# Designing a minibinder for an AraC family regulator

The starting binder covers one face of a long target helix, a stripe of leucines bordered by charged side chains. The target is an AraC family transcriptional regulator from Wenzhouxiangella sp. XN24, possibly just one domain of it. The binder has 66 residues, with three strands and a helix.

Target: MAALPPAHAEETAADAELRALKQELVALNRELFLLEEELLFPASTQVAVYLSLDVGKYFALDAVELSIDDRQVAKYLYTERELDALRRGGVHRLYVGNIKSGSHELVAVLTGRGPQGREYRRATSLDFEKGLGPQQLELVLSDSEALQQPDFVVRAWE

Starting binder: DLDIRFFEQPNADGSVSLTAIVHDDDDNDELYISFTATPGNPRLLRLGRRFRRLRRRWERIRRRRQ

Here is the predicted structure of the unmutated complex.
Amino acid sequence: MAALPPAHAEETAADAELRALKQELVALNRELFLLEEELLFPASTQVAVYLSLDVGKYFALDAVELSIDDRQVAKYLYTERELDALRRGGVHRLYVGNIKSGSHELVAVLTGRGPQGREYRRATSLDFEKGLGPQQLELVLSDSEALQQPDFVVRAWE
Amino acid sequence: DLDIRFFEQPNADGSVSLTAIVHDDDDNDELYISFTATPGNPRLLRLGRRFRRLRRRWERIRRRRQ
């Protein structure tokens, strides 16, 4: 008959097996989370990108181009009426779509005109982590007094 | 201390609802896993089979400790 292991060694081996089992459950849960994002909860994969202006009279926004993970998802050309609405504090919903959970990069490129009609082109980017649930991002164009040019940033809504 | 609990419920449509609850006092971890393995979804069925293998492993560990 095979010798029984010591009681202490059996207890340690069982503890190690339970720890390995926990790690397998963690890995399974991560795969389930990703699967639910793709197949079972499409609304939970939503991302929305908004644009707002906090600039003075000296810049006219012409166009914004959005890319997520190097894929263009939106391109918009603004009329003067739309710009006037944005200057009064309006917010434009530029893009709504769905993306997988995990790490993503948003790149936005702004084209506009300054006081003497000179064309300006500015880009901004944000690396963000998409979890379960809708994600709202905001592109903000604001004045930089120190640089006498617009400051163009993207951030997640709080 | 690590406490793991499993629960399975067969459903009338042939699917199986699967739940695991993990409490780990050593890491201050709590994990709640719940999903339904349906016949029409091969990826969920695969996860369900993996889940059930883990439950059987857990049952063997428990029996050896008793």

Every structure and binding outcome here is computed, not measured. Each mutant of the binder is compared with the template, the best design so far.

## Isoleucine in place of Leu2

Leu2, on the first strand, rests against target Leu18, Arg19 and Lys22. Does its branching matter?

Result: Predicted binding is essentially unchanged, and the template stays. Isoleucine touches the same residues, so either shape seems to fit.

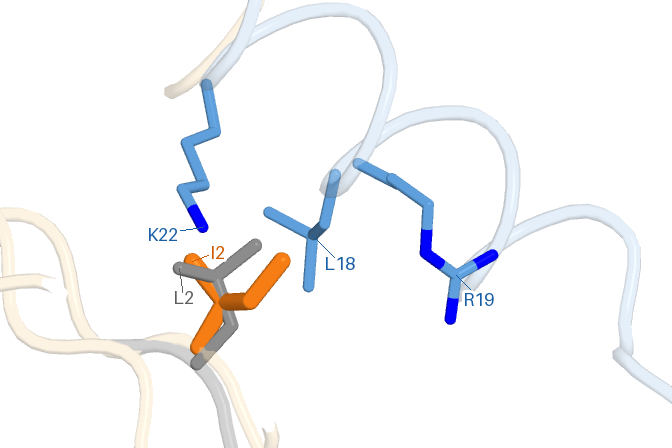
Isoleucine in place of Leu2 (old side chain gray, new orange), overlaid beside target Leu18, Arg19 and Lys22 (blue). Dashes in these pictures mark polar contacts in a single prediction; the text counts only contacts that most of the models share.

## Lysine in place of Phe6 and Arg57

Strand residue Phe6 contacts target Leu25, and helix residue Arg57 contacts target Leu21. Can lysines do these jobs?

Result: The pair is predicted to diminish binding sharply. No reliable pose emerges; a charge replacing the ring against Leu25 is a plausible cause.

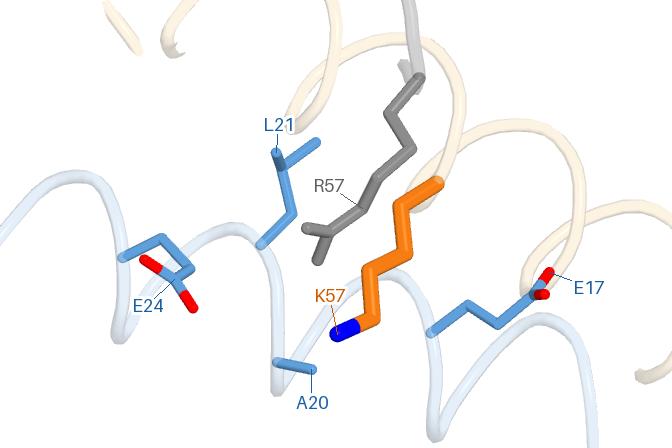
Lysine in place of Arg57, superposed on the template's pose near target Leu21 and Glu24.

## Tyrosine in place of Arg5, arginine in place of Phe7

Neither first-strand residue touches the target consistently. What does changing them do?

Result: The modelled interface improves, and this mutant becomes the template. The pose shifts and engages a second target patch. Tyr5 hydrogen-bonds to target Thr79 and lies against Arg81, while Arg7 bonds to the backbone of target Leu77 and forms a salt bridge with Glu82. These polar links probably explain the gain, though the mutations cannot be credited separately.

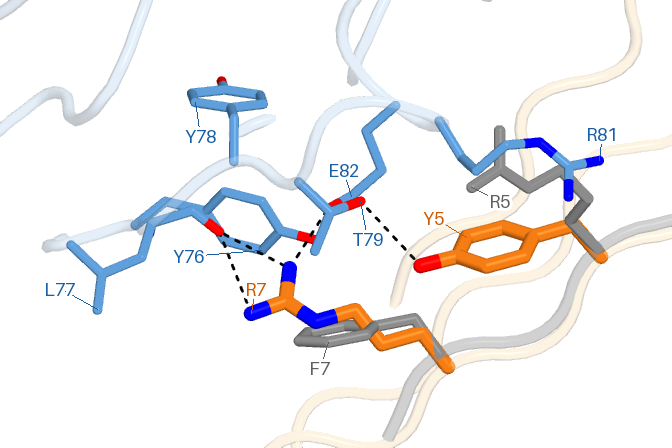
Tyrosine in place of Arg5 and arginine in place of Phe7, overlaid in the new pose near target Leu77, Thr79, Arg81 and Glu82.

## Isoleucine in place of Leu2, valine in place of Thr19 and Ala20, lysine in place of Arg43

Leu2 has the neighbours seen earlier. On the second strand, Thr19 hydrogen-bonds to target Tyr76 and Ala20 touches target Leu25; helix residue Arg43 meets target Leu35. How do four modest changes add up?

Result: They are expected to enhance affinity, and all enter the template. Ile2 keeps its partners, Val19 sits against Tyr76, Val20 stays on Leu25, and Lys43 also reaches target Leu39. Fuller nonpolar packing may be responsible.

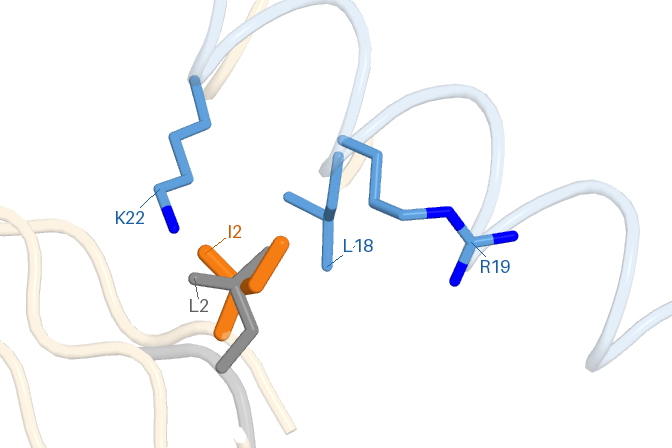
Isoleucine in place of Leu2, beside target Leu18, Arg19 and Lys22.

## Histidine in place of Phe6, phenylalanine in place of Arg7, lysine in place of Leu47, serine in place of Arg57

Phe6, Leu47 and Arg57 touch target Leu25, Leu32 and Leu21 respectively, and Arg7 pairs with target Glu82. What happens when all four change?

Result: The modelled interface deteriorates severely, leaving no dependable pose. Polar groups on the leucine stripe and the loss of Arg7 are both suspects.

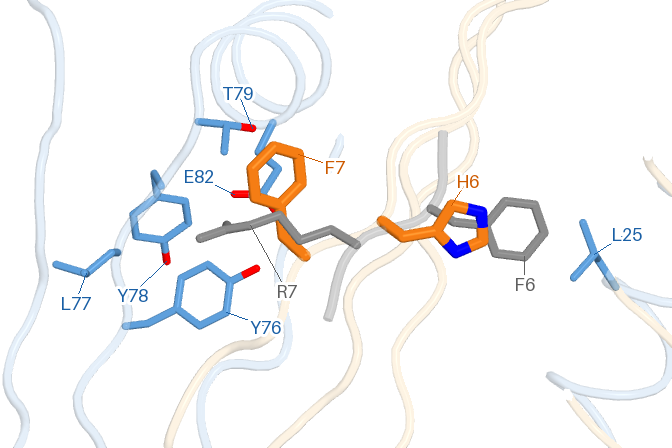
Histidine in place of Phe6 and phenylalanine in place of Arg7, superposed on the template's pose near target Leu25 and Glu82.

## Phenylalanine in place of Arg7, histidine in place of Gln9, threonine in place of Val19, aspartate in place of Tyr32

Arg7 and Gln9 bond to the backbone of target Leu77, and Val19 touches target Tyr76. Tyr32, on the third strand, covers target Ala85, Leu86, Gly90 and His92. How does this patch respond?

Result: Affinity is expected to be greatly reduced. None of the new residues holds a steady contact, and binder Tyr5 loses Thr79, suggesting that the patch disengages.

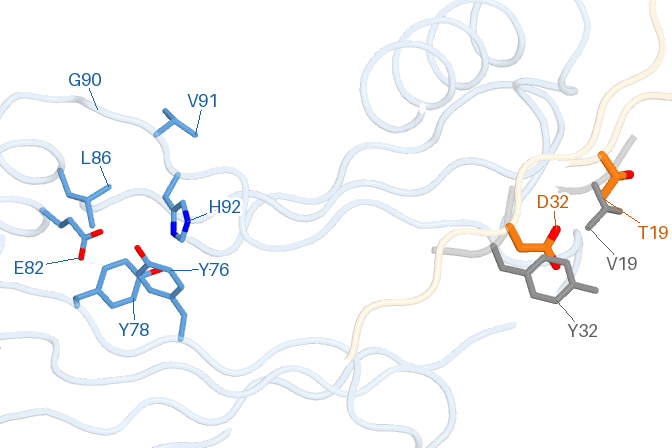
Aspartate in place of Tyr32 and threonine in place of Val19, near target Tyr76, Leu86 and His92.

## Tryptophan in place of Leu47, lysine in place of Phe51

In the binder's helix, Leu47 meets target Glu31 and Leu32, while Phe51 only grazes target Leu28. Is there room for bulk and charge?

Result: This mutant is predicted to diminish binding heavily, and its placement is uncertain. Tryptophan may crowd the interface, or lysine may disrupt nonpolar packing.

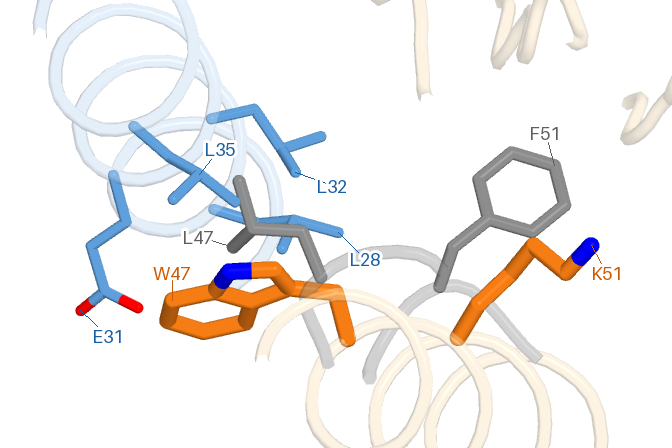
Tryptophan in place of Leu47 and lysine in place of Phe51, superposed on the template's pose near target Leu28, Glu31 and Leu32.

## Tryptophan in place of Asp3 and Asn11, glutamate in place of Ile21, isoleucine in place of Leu44

On the strands, Asp3 pairs with target Arg81, Asn11 brushes target Lys75, and Ile21 rests on target Glu82 and Ala85. Helix residue Leu44 touches target Leu35 and Leu40. What follows?

Result: The modelled interface deteriorates badly. Trp11 gains packing on target Lys75 and Tyr76, but Trp3 and Glu21 find no steady partner, and Ile44 keeps only Leu35. Repulsion between binder Glu21 and target Glu82 could contribute.

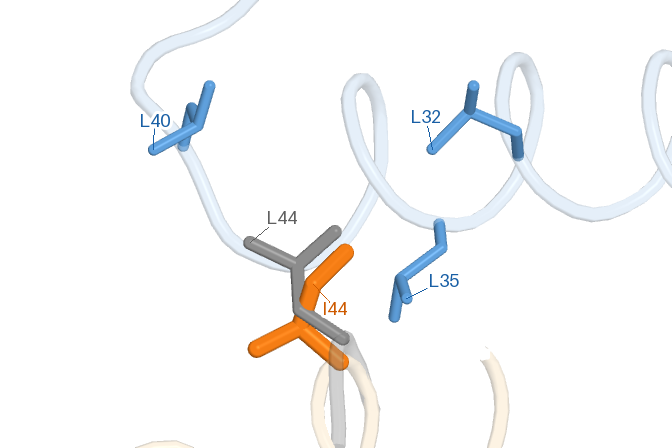
Isoleucine in place of Leu44, near target Leu32, Leu35 and Leu40.

## Lysine in place of Ile21, glutamine in place of Arg57

Ile21 lies on target Glu82 and Ala85, and Arg57 on target Leu21. Does a positive charge suit position 21?

Result: A steep drop in affinity is expected. The pose shifts, Lys21 has no lasting contact, and Gln57 hardly reaches Leu21. Position 21 may need a nonpolar side chain, although neither charge is tested alone.

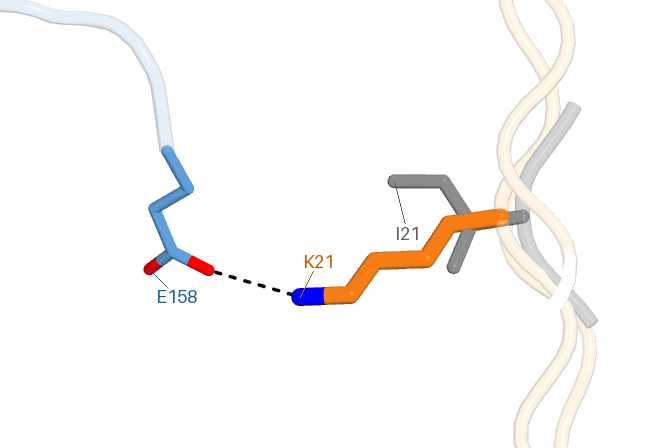
Lysine in place of Ile21, overlaid in the new pose near target Glu158.

## Valine in place of Arg50

From the helix, Arg50 bridges target Glu24 and Glu31 and leans on Leu28. Is packing enough?

Result: Valine is predicted to diminish binding. It keeps Leu28 but loses both salt bridges, which likely matter even though binder Arg46 picks up Glu31.

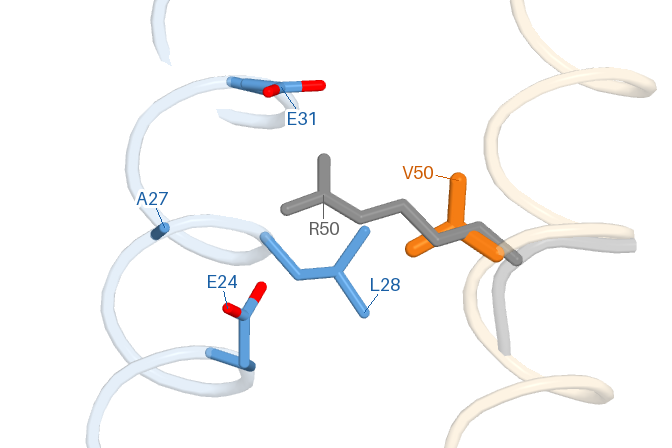
Valine in place of Arg50, near target Glu24, Leu28 and Glu31.

## Isoleucine in place of Arg57

Arg57 rests on target Leu21 without a salt bridge. Is its charge needed?

Result: Expected affinity holds about level, and the template keeps arginine. Isoleucine also covers Leu21, so the carbon chain is probably what counts.

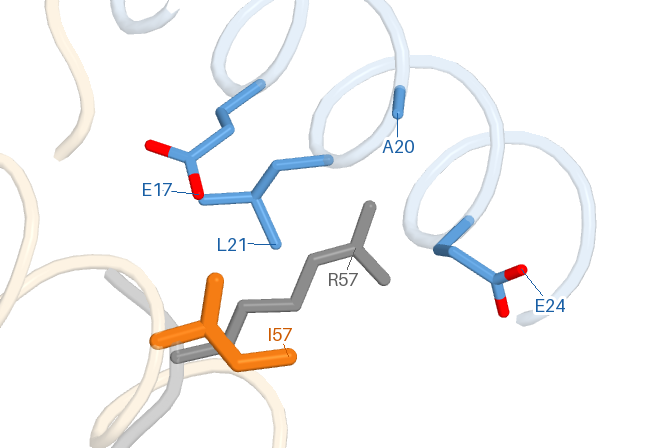
Isoleucine in place of Arg57, near target Leu21 and Glu24.

## Leucine in place of Ile33, arginine in place of Lys43, tryptophan in place of Leu54, alanine in place of Ile61

All four face the long target helix: Ile33 at Leu25 and Asn29, Lys43 at Leu35 and Leu39, Leu54 at Leu21, Glu24 and Leu25, and Ile61 at Glu17 and Leu18. Can their bulk be redistributed?

Result: The modelled interface deteriorates markedly. Three positions keep their partners, and Trp54 bonds to the backbone of target Leu21. However, binder Ile4, Phe6 and Val22 lose leucine contacts, perhaps because the large ring pushes the strands away.

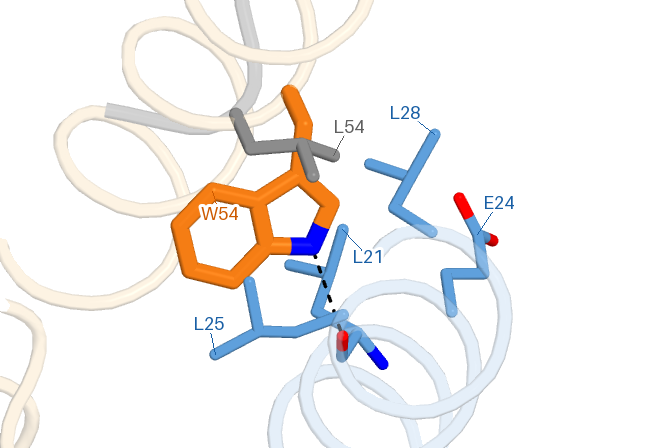
Tryptophan in place of Leu54, near target Leu21, Leu25 and Leu28.

## Leucine in place of Ile2, arginine in place of Tyr5, phenylalanine in place of Arg7 and Leu18

Ile2 touches target Leu18, Arg19 and Lys22, while Tyr5 and Arg7 grip target Thr79 and Glu82. Binder Leu18 has no regular contact. How does this combination fare?

Result: It is expected to reduce affinity substantially. Leu2 keeps two partners, but Arg5, Phe7 and Phe18 have no steady ones. The lost polar links are the likeliest cause.

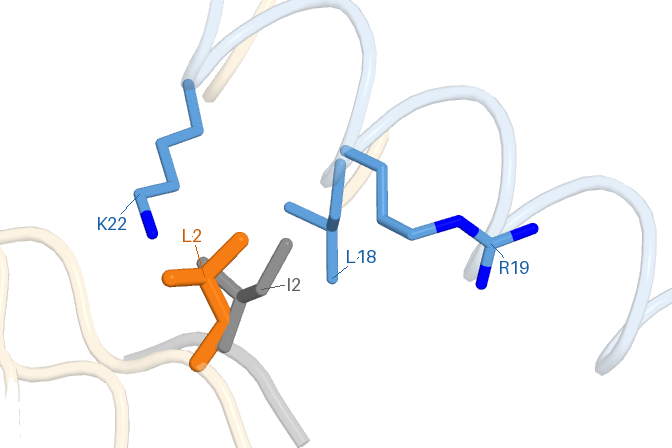
Leucine in place of Ile2, beside target Leu18, Arg19 and Lys22.

## Phenylalanine in place of Tyr32

Tyr32 covers target Ala85, Leu86, Gly90 and His92. What is its hydroxyl worth?

Result: Removing it is predicted to boost binding, and Phe32 joins the template. The ring now contacts target Glu82, Leu86 and His92. Binder Tyr5 and Arg7 gain hydrogen bonds to target Glu82 and Tyr76 respectively, while Gln9 loses its contacts. A wholly nonpolar ring may settle better beside Leu86.

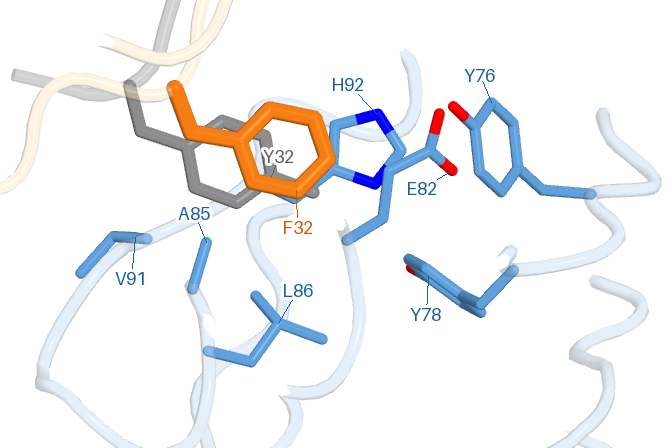
Phenylalanine in place of Tyr32, near target Glu82, Leu86 and His92.

## Tyrosine in place of Asp3, lysine in place of Glu30, methionine in place of Leu47, leucine in place of Phe51

Asp3 and Glu30 form salt bridges with target Arg81 and Arg88. Leu47 touches target Leu28, Glu31 and Leu32, and Phe51 skims Leu28. What do these exchanges bring?

Result: Predicted binding falls considerably. Leu51 packs against Leu28 and Met47 leaves it. Tyr3 scarcely meets Arg81, and Lys30 bonds to the backbone of Arg88. Losing both salt bridges probably contributes.

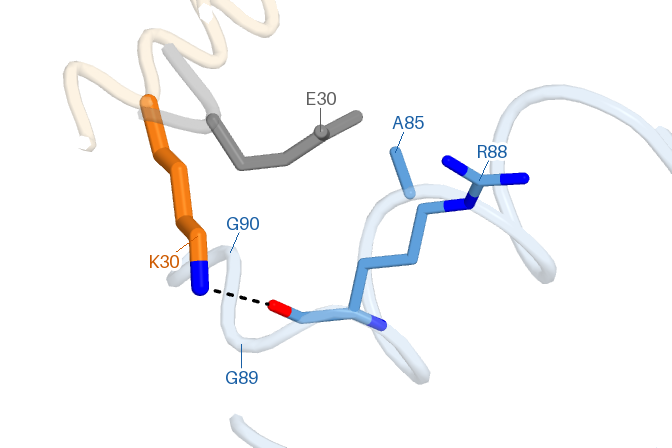
Lysine in place of Glu30, near target Arg88 and Gly89.

## Leucine in place of Ile2, arginine in place of Tyr5, phenylalanine in place of Arg7, threonine in place of Val19

Ile2 touches target Leu18 and Lys22, while Tyr5, Arg7 and Val19 converge on target Glu82. How do the starting residues perform here?

Result: The modelled interface deteriorates greatly. Leu2 adds target Arg19, and Thr19 hydrogen-bonds to target Tyr76 and Glu82. Yet Phe7 cannot form a salt bridge, and Arg5 sits near target Arg88, where like charges probably repel.

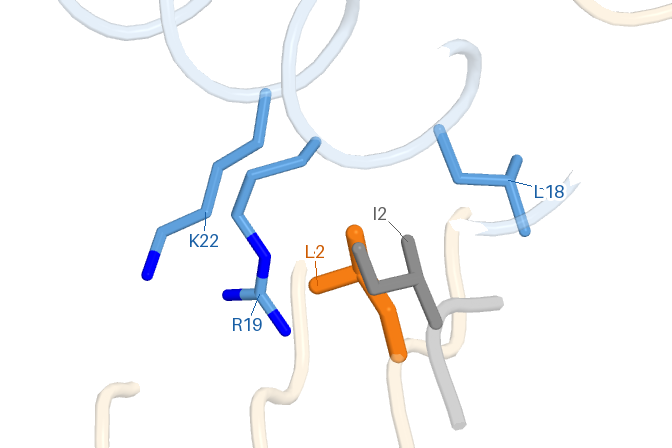
Leucine in place of Ile2, beside target Leu18, Arg19 and Lys22.

## What this target wants

The best design is the template with Phe32, which also carries Ile2, Tyr5, Arg7, Val19, Val20 and Lys43. It is predicted to bind far better than the start, with a confidently modelled interface.

Best design: DIDIYFREQPNADGSVSLVVIVHDDDDNDELFISFTATPGNPKLLRLGRRFRRLRRRWERIRRRRQ

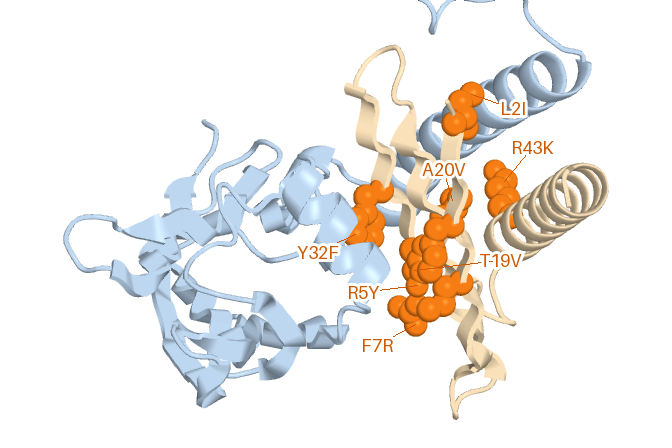
The whole complex, with the target pale blue, the binder pale orange and the changed side chains as orange spheres.

Along the target's leucine stripe, the predictions favor nonpolar binder residues such as Ile4, Phe6, Val20, Leu44, Leu47, Leu54 and Ile61. Position 2 accepts leucine or isoleucine, and position 57 arginine or isoleucine. At the stripe's edge, they favor Arg50 between target Glu24 and Glu31.

On the second patch, they favor Tyr5 and Arg7 for polar bonds around target Thr79 and Glu82, nonpolar Ile21 and Phe32 near target Ala85 and Leu86, and acidic Asp3 and Glu30 facing target Arg81 and Arg88.

They disfavor valine at position 50 and, on the weaker evidence of combined mutations, charges at 6, 21, 32, 47 or 51, tryptophan at 47 or 54, and the loss of Arg7.